Interviewer: The target is a Neisseria addiction module toxin of the RelE/StbE family: MLPVEWKLAARLDLIEIIDYIAQENPQAAEKMKRLLDDTAERLGEMPYINRRGRVAGTREKIAHRNYIIVYRITSDKVEILNIVHSRKNYPD

The starting binder is an antibody Fv: VH: QVQLVQSGAEVKKPGSSVKVSCKASGGSFSSESVSWVRQAPGQGLEYLGWIRPGRGFTKYNEKFKGRVTITADKSTSTAYMELSSLRSEDTAVYYCARGEETYLGKNPGFDYWGQGTMVTVSS VL: DVVMTQSPLSLPVTLGQPASISCRSSQSLEIFDGLSLIYWFQQRPGQSPRRLIYKLPVRDSGVPDRFSGSGSGTDFTLKISRVEAEDVGVYYCMQTKYGQSTFGQGTKLEIK

Predicted starting complex, target first:
Amino acid sequence: MLPVEWKLAARLDLIEIIDYIAQENPQAAEKMKRLLDDTAERLGEMPYINRRGRVAGTREKIAHRNYIIVYRITSDKVEILNIVHSRKNYPD
Amino acid sequence: QVQLVQSGAEVKKPGSSVKVSCKASGGSFSSESVSWVRQAPGQGLEYLGWIRPGRGFTKYNEKFKGRVTITADKSTSTAYMELSSLRSEDTAVYYCARGEETYLGKNPGFDYWGQGTMVTVSS
Amino acid sequence: DVVMTQSPLSLPVTLGQPASISCRSSQSLEIFDGLSLIYWFQQRPGQSPRRLIYKLPVRDSGVPDRFSGSGSGTDFTLKISRVEAEDVGVYYCMQTKYGQSTFGQGTKLEIK
Repeated sequence: MLPVEWKLAARLDLIEIIDYIAQENPQAAEKMKRLLDDTAERLGEMPYINRRGRVAGTREKIAHRNYIIVYRITSDKVEILNIVHSRKNYPD
Repeated sequence: QVQLVQSGAEVKKPGSSVKVSCKASGGSFSSESVSWVRQAPGQGLEYLGWIRPGRGFTKYNEKFKGRVTITADKSTSTAYMELSSLRSEDTAVYYCARGEETYLGKNPGFDYWGQGTMVTVSS
Repeated sequence: DVVMTQSPLSLPVTLGQPASISCRSSQSLEIFDGLSLIYWFQQRPGQSPRRLIYKLPVRDSGVPDRFSGSGSGTDFTLKISRVEAEDVGVYYCMQTKYGQSTFGQGTKLEIK
């Protein structure tokens, strides 16, 4: 089970997503935050199970129909690099 | 690029209403928020409310409850702010502002601002 | 309501010298792991406001690197490392917690 580290860009993506939702519905925002946090933490259990990402050396986990977690696996950890919207271009 | 063009200056009498338009070009209108902010002469910025045109969701500054109505027309990419029961202290420049679309969707806005609409309330 | 309090309200600065503007919120603006969403705007004389920052520590595109934002919780600072003539104007902080935006009173930056 590998430890999971959120890189700064991914933490900023999370904050932007959660704030956007919270402006209409704080309860939905909290539910989304829990989903994304839990999904990312579980990546340490089976890090190679998800598809390879659009960027070489990365993988993608579909965490929600609207949000994809982009991560990479190092020798000793899983690094969360970004969260992207499933219908937007990335890495644009 | 996103551009916001507002309707022209207005002179109004106390007790009347004003409706300011904000036409957006560039970017996606329906999925982004449009916010309204005013600035009385020599004063700071004051938030009025916002709308997400695609959802029709609105939220207002409670100070203006019952006097401000914000709407949008998706077919013309135009947002509107109507302020009723005008008083002399409503004399201000009224701005619309909108966010830049990112790969995450939209942020809450204030990235692009209209040129401002002077509304003067005098008897 | 979240109240945003700026200081100073008037800031005369010699060209080429640093400037620092403080903003304090009546409630914590922390969202995640010490990170906060706070907006900083510049309004030059006769112009509409311009956004400089909306999520610390990231500057908006096209904003010079002499501008930097810092802080967390309730205390935030906008710094200009070397003030230029074009920096004259009024600076506002703003928060959007609960979808209810509130601005600080503004800080007028002038060249003395």

Where do they meet?

Designer: Mainly along a helical stretch of the target, with every chain numbered sequentially. VL covers target Arg11, Leu12 and Ile15, and VL Lys55 pairs with target Glu16. VH CDR-H3 reaches target Asp13, Ile17 and the strand around His85, while CDR-H2 meets target Tyr20, Gln23 and Glu24. Structures and outcomes alike are computed, so every verdict comes from a prediction rather than an assay.

Interviewer: What does VH Leu104Trp do in CDR-H3?

Designer: Predicted affinity is about the same, so the parent stays. The larger ring gives up target Asp13 and reaches Tyr67, Ile83 and His85. However, the pose shifts, breaking hydrogen bonds to target Gln23 and a salt bridge to Lys88. The gains and losses may cancel.

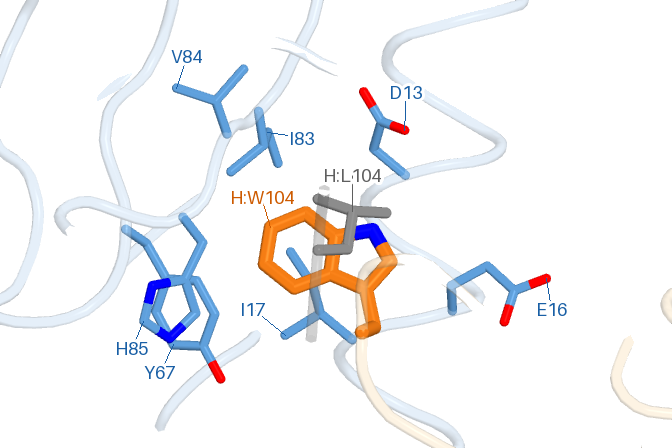
VH Leu104Trp beside target Ile17, Tyr67 and His85, with the old side chain gray, the new one orange and target residues blue. Throughout, dashed lines are the polar contacts of just the one model drawn; the description keeps to bonds found in a majority of the models.

Interviewer: And VL Tyr54Trp/Lys55Glu, where the framework meets CDR-L2?

Designer: Predicted affinity falls sharply, and no reliable pose emerges. In the parent, the tyrosine grazes target Glu16, while the lysine pairs with that acid and rests on Leu12. Setting one negative charge against another is a plausible cause, though the edits are not separated.

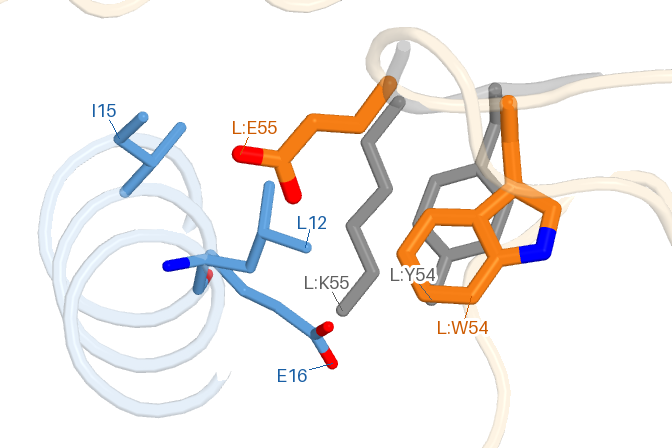
VL Tyr54Trp/Lys55Glu laid onto the parent's pose, with target Leu12, Ile15 and Glu16.

Interviewer: What about VL Ile31Leu in CDR-L1?

Designer: This variant is expected to be a weaker binder. Isoleucine lies against target Ile15, and moving its branch point may spoil that fit. The variant's pose is too uncertain to confirm this.

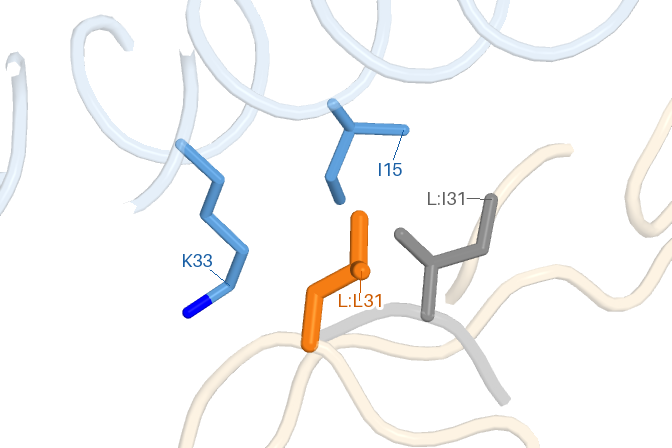
VL Ile31Leu with target Ile15 and Lys33.

Interviewer: How does VL Thr96Gln fare in CDR-L3?

Designer: The modelled interface improves, and this becomes the parent. Threonine only skims target Asp19 and Gln23, and glutamine only skims Asp19. Elsewhere, VH Lys106 gains contact with target Glu16, but the local contacts offer little explanation.

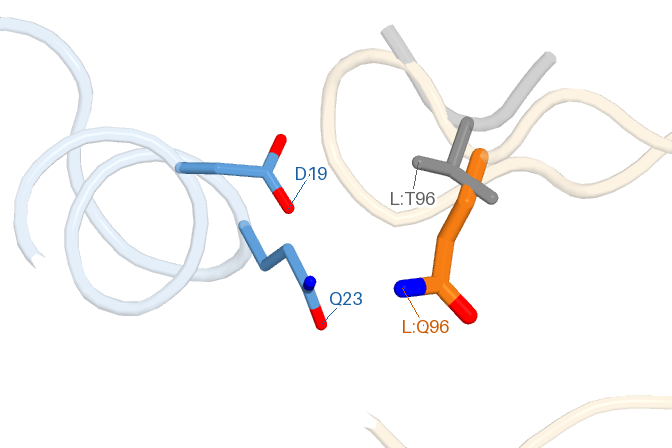
VL Thr96Gln with target Asp19 and Gln23.

Interviewer: What happens with VH Lys59Leu/Leu104Ile, in CDR-H2 and CDR-H3?

Designer: Predicted affinity is much lower, with no dependable pose. The parent's lysine is at the fringe of target Gln23, while its leucine sits against target Asp13, Ile17 and Val84. Either the lost polar group or the altered branching could be responsible.

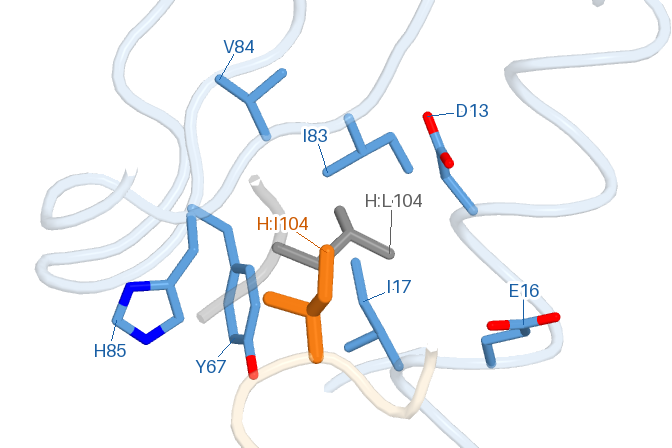
VH Leu104Ile with target Asp13, Ile17 and Val84.

Interviewer: And VL Val58Ile/Tyr98Asn, in CDR-L2 and CDR-L3?

Designer: Predicted affinity rises, and both edits carry forward. With one more carbon, isoleucine settles against target Leu12, which valine scarcely reaches. Asparagine trades the tyrosine's contact with target Ala22 for Pro26. Fuller hydrophobic cover of Leu12 may help, but neither edit can take the credit alone.

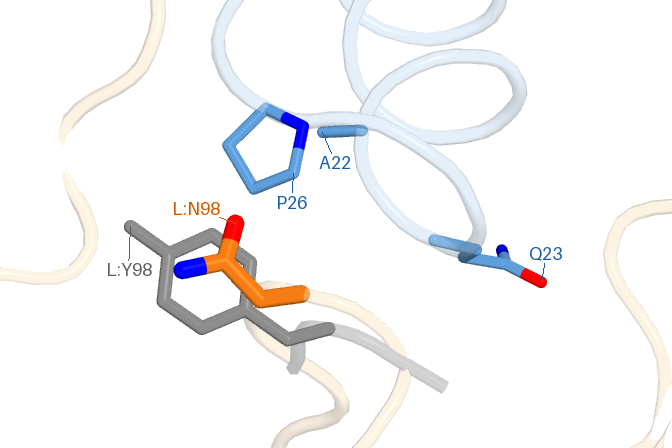
VL Tyr98Asn with target Ala22, Gln23 and Pro26.

Interviewer: What comes of VH Arg52Gly/Leu104His?

Designer: The modelled interface deteriorates badly. The CDR-H2 arginine hydrogen-bonds to target Gln23 and the Tyr20 backbone and forms a salt bridge with Glu24, and glycine keeps none of this. Histidine retains the leucine's contacts and adds hydrogen bonds, so the missing arginine is the likelier cause, although it is not isolated.

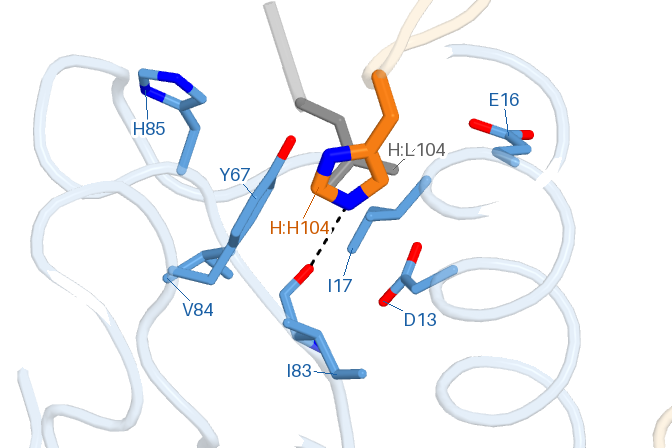
VH Leu104His with target Glu16, Tyr67 and Ile83.

Interviewer: How about VH Lys106Arg in CDR-H3?

Designer: Predicted affinity is essentially unchanged, and the parent keeps lysine. Both side chains lean on target Tyr20, so one long, positive residue seems able to stand in for the other.

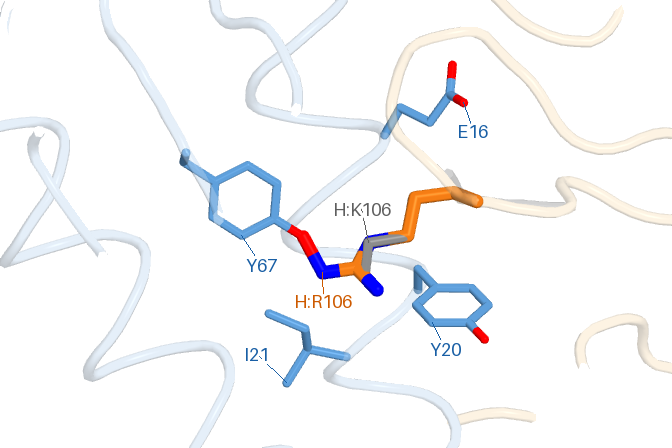
VH Lys106Arg with target Glu16, Tyr20 and Tyr67.

Interviewer: And VH Gly109Tyr, further along that loop?

Designer: It is computed to be unfavorable. Tyrosine reaches target Gln23, where glycine makes no lasting contact, but VL Lys55 loses touch with target Leu12. The added bulk may disturb how the loops sit.

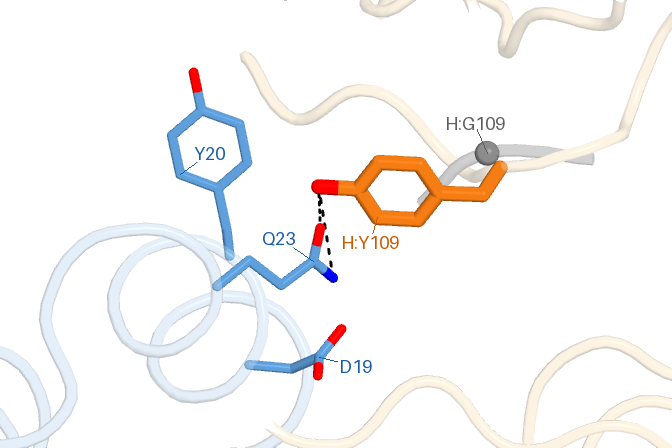
VH Gly109Tyr with target Asp19, Tyr20 and Gln23.

Interviewer: What does VH Leu104Met/Gly105Tyr do?

Designer: Predicted affinity falls a long way. Methionine keeps target Asp13 and Ile17 but lets go of Glu16 and Val84. Tyrosine presses against target Tyr20, His85 and Lys88, whereas glycine merely brushes the latter two. VH Arg52 also loses its hydrogen bond to target Gln23, suggesting the disruption spreads beyond CDR-H3.

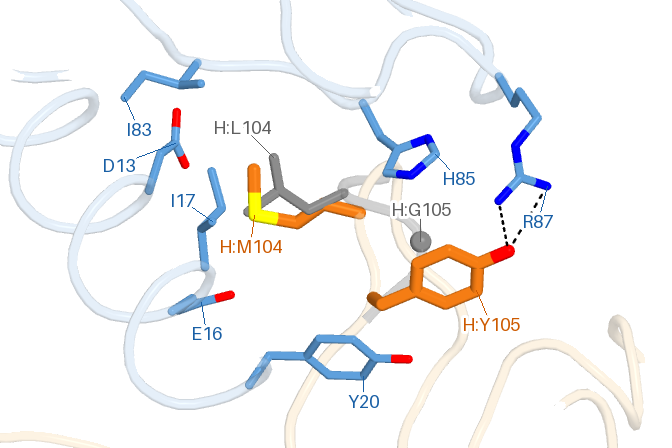
VH Leu104Met/Gly105Tyr with target Asp13, Ile17, Tyr20 and His85.

Interviewer: What about VH Lys106Ile?

Designer: A much weaker binder is expected. Contact with target Tyr20 nearly vanishes, and packing elsewhere on target Leu12, Ile18 and Glu24 is lost. Since arginine is tolerated here, the position probably needs length, positive charge or both.

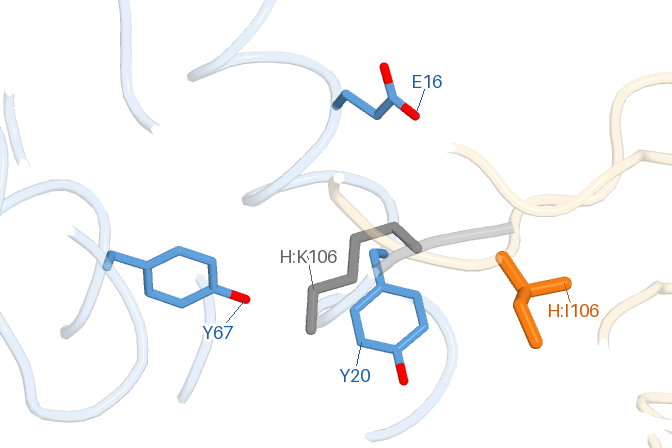
VH Lys106Ile with target Glu16, Tyr20 and Tyr67.

Interviewer: And VH Gly105Phe by itself?

Designer: It is computed to be strongly unfavorable, even though the ring lies against target Tyr20 and His85, where glycine offers almost nothing. Together with the tyrosine variant, this suggests the loop needs glycine's small size or backbone freedom. More contact need not mean a better fit.

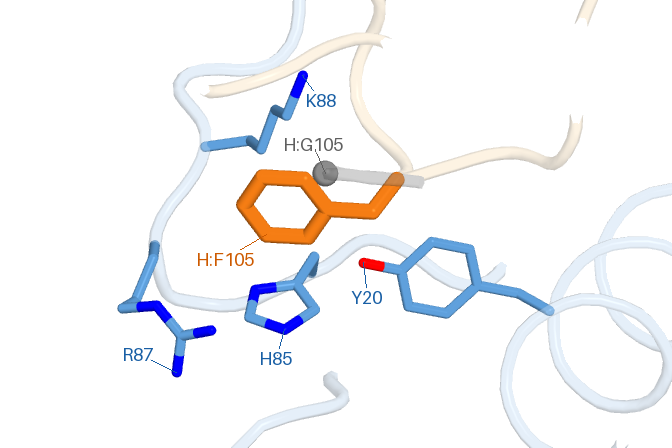
VH Gly105Phe with target Tyr20, His85 and Lys88.

Interviewer: How does VL Asp33Ile fare in CDR-L1?

Designer: Predicted affinity is far lower. The backbone hydrogen bond to target Arg11 survives, but the salt bridge to it goes. VL also loses contacts with target Leu12, Ile18 and Asp19. A branched, nonpolar side chain may sit poorly beside that arginine.

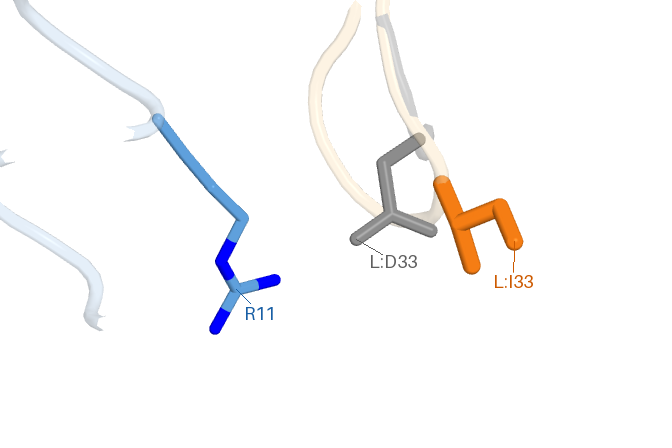
VL Asp33Ile with target Arg11.

Interviewer: And VL Asp33Gln?

Designer: Predicted affinity is higher, making this the new parent. Glutamine also gives up the salt bridge, so that loss alone cannot explain the isoleucine result. It keeps the backbone hydrogen bond and lies along target Trp6 and Arg11, while VL Leu35 gains target Leu12. A longer polar side chain apparently suits this spot, despite polar contacts lost at target Asp19, Tyr20 and Lys88.

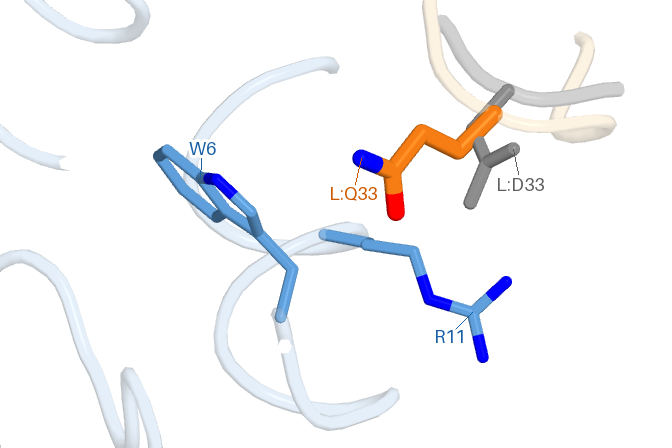
VL Asp33Gln with target Trp6 and Arg11.

Interviewer: What happens with VH Arg55Leu in CDR-H2?

Designer: The modelled interface deteriorates severely. Arginine rests against target Glu24 and pairs with its charge, whereas leucine finds no stable contact. That acid seems to call for a long, positive partner here.

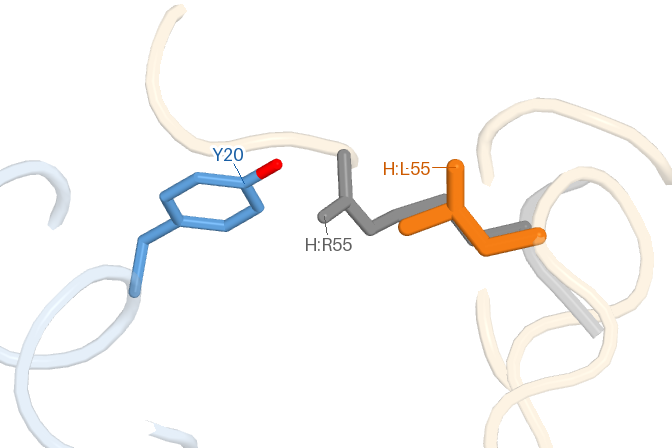
VH Arg55Leu near target Tyr20, with the parent laid onto the variant's pose.

Interviewer: What about VH Lys106Arg/Gly109Tyr together?

Designer: Predicted affinity holds roughly level, so the parent stays. In this parent the lysine contacts target Glu16, while arginine meets Tyr20 and hydrogen-bonds to Tyr67. The new tyrosine again reaches target Gln23. Arginine may offset its earlier cost, but the parent has also changed since then.

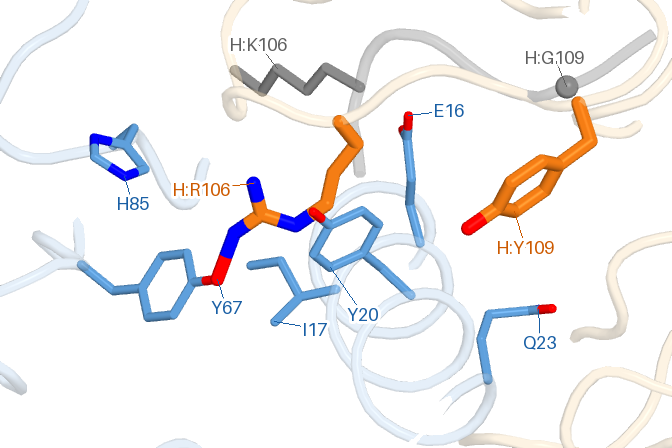
VH Lys106Arg/Gly109Tyr near target Tyr20, Gln23 and Tyr67, with the parent laid onto the variant's pose.

Interviewer: Which design ranks highest overall?

Designer: The one carrying VL Asp33Gln/Val58Ile/Thr96Gln/Tyr98Asn, with a confidently modelled interface and far higher predicted affinity than the start: VH: QVQLVQSGAEVKKPGSSVKVSCKASGGSFSSESVSWVRQAPGQGLEYLGWIRPGRGFTKYNEKFKGRVTITADKSTSTAYMELSSLRSEDTAVYYCARGEETYLGKNPGFDYWGQGTMVTVSS VL: DVVMTQSPLSLPVTLGQPASISCRSSQSLEIFQGLSLIYWFQQRPGQSPRRLIYKLPIRDSGVPDRFSGSGSGTDFTLKISRVEAEDVGVYYCMQQKNGQSTFGQGTKLEIK

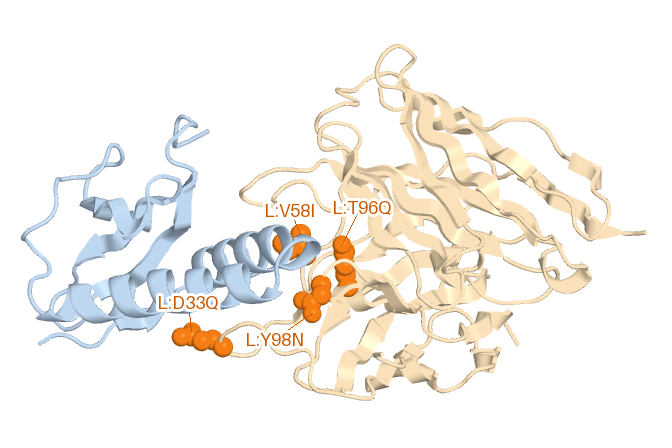
The whole final complex, with the target pale blue, the binder pale orange and side chains that differ from the start as orange spheres.

Interviewer: So what does this target want from a binder?

Designer: The predictions favor arginines at VH 52 and 55, facing target Glu24, and lysine at VL 55, beside target Glu16. They favor hydrophobic cover of the target helix around Leu12 and Ile15, supplied by VL Ile31, Phe32, Leu35, Leu37 and Ile58. Neutral polar side chains suit the VL loops: glutamine at 33, against target Trp6 and Arg11, glutamine at 96 and possibly asparagine at 98.

In CDR-H3, they favor leucine at VH 104 against target Ile17, with tryptophan tolerated, glycine at VH 105, and lysine or arginine at VH 106. They weigh against rings at VH 105, tyrosine alone at VH 109, leucine at VL 31, isoleucine at VH 106 or VL 33, and removing the positive charges that face the target's glutamates.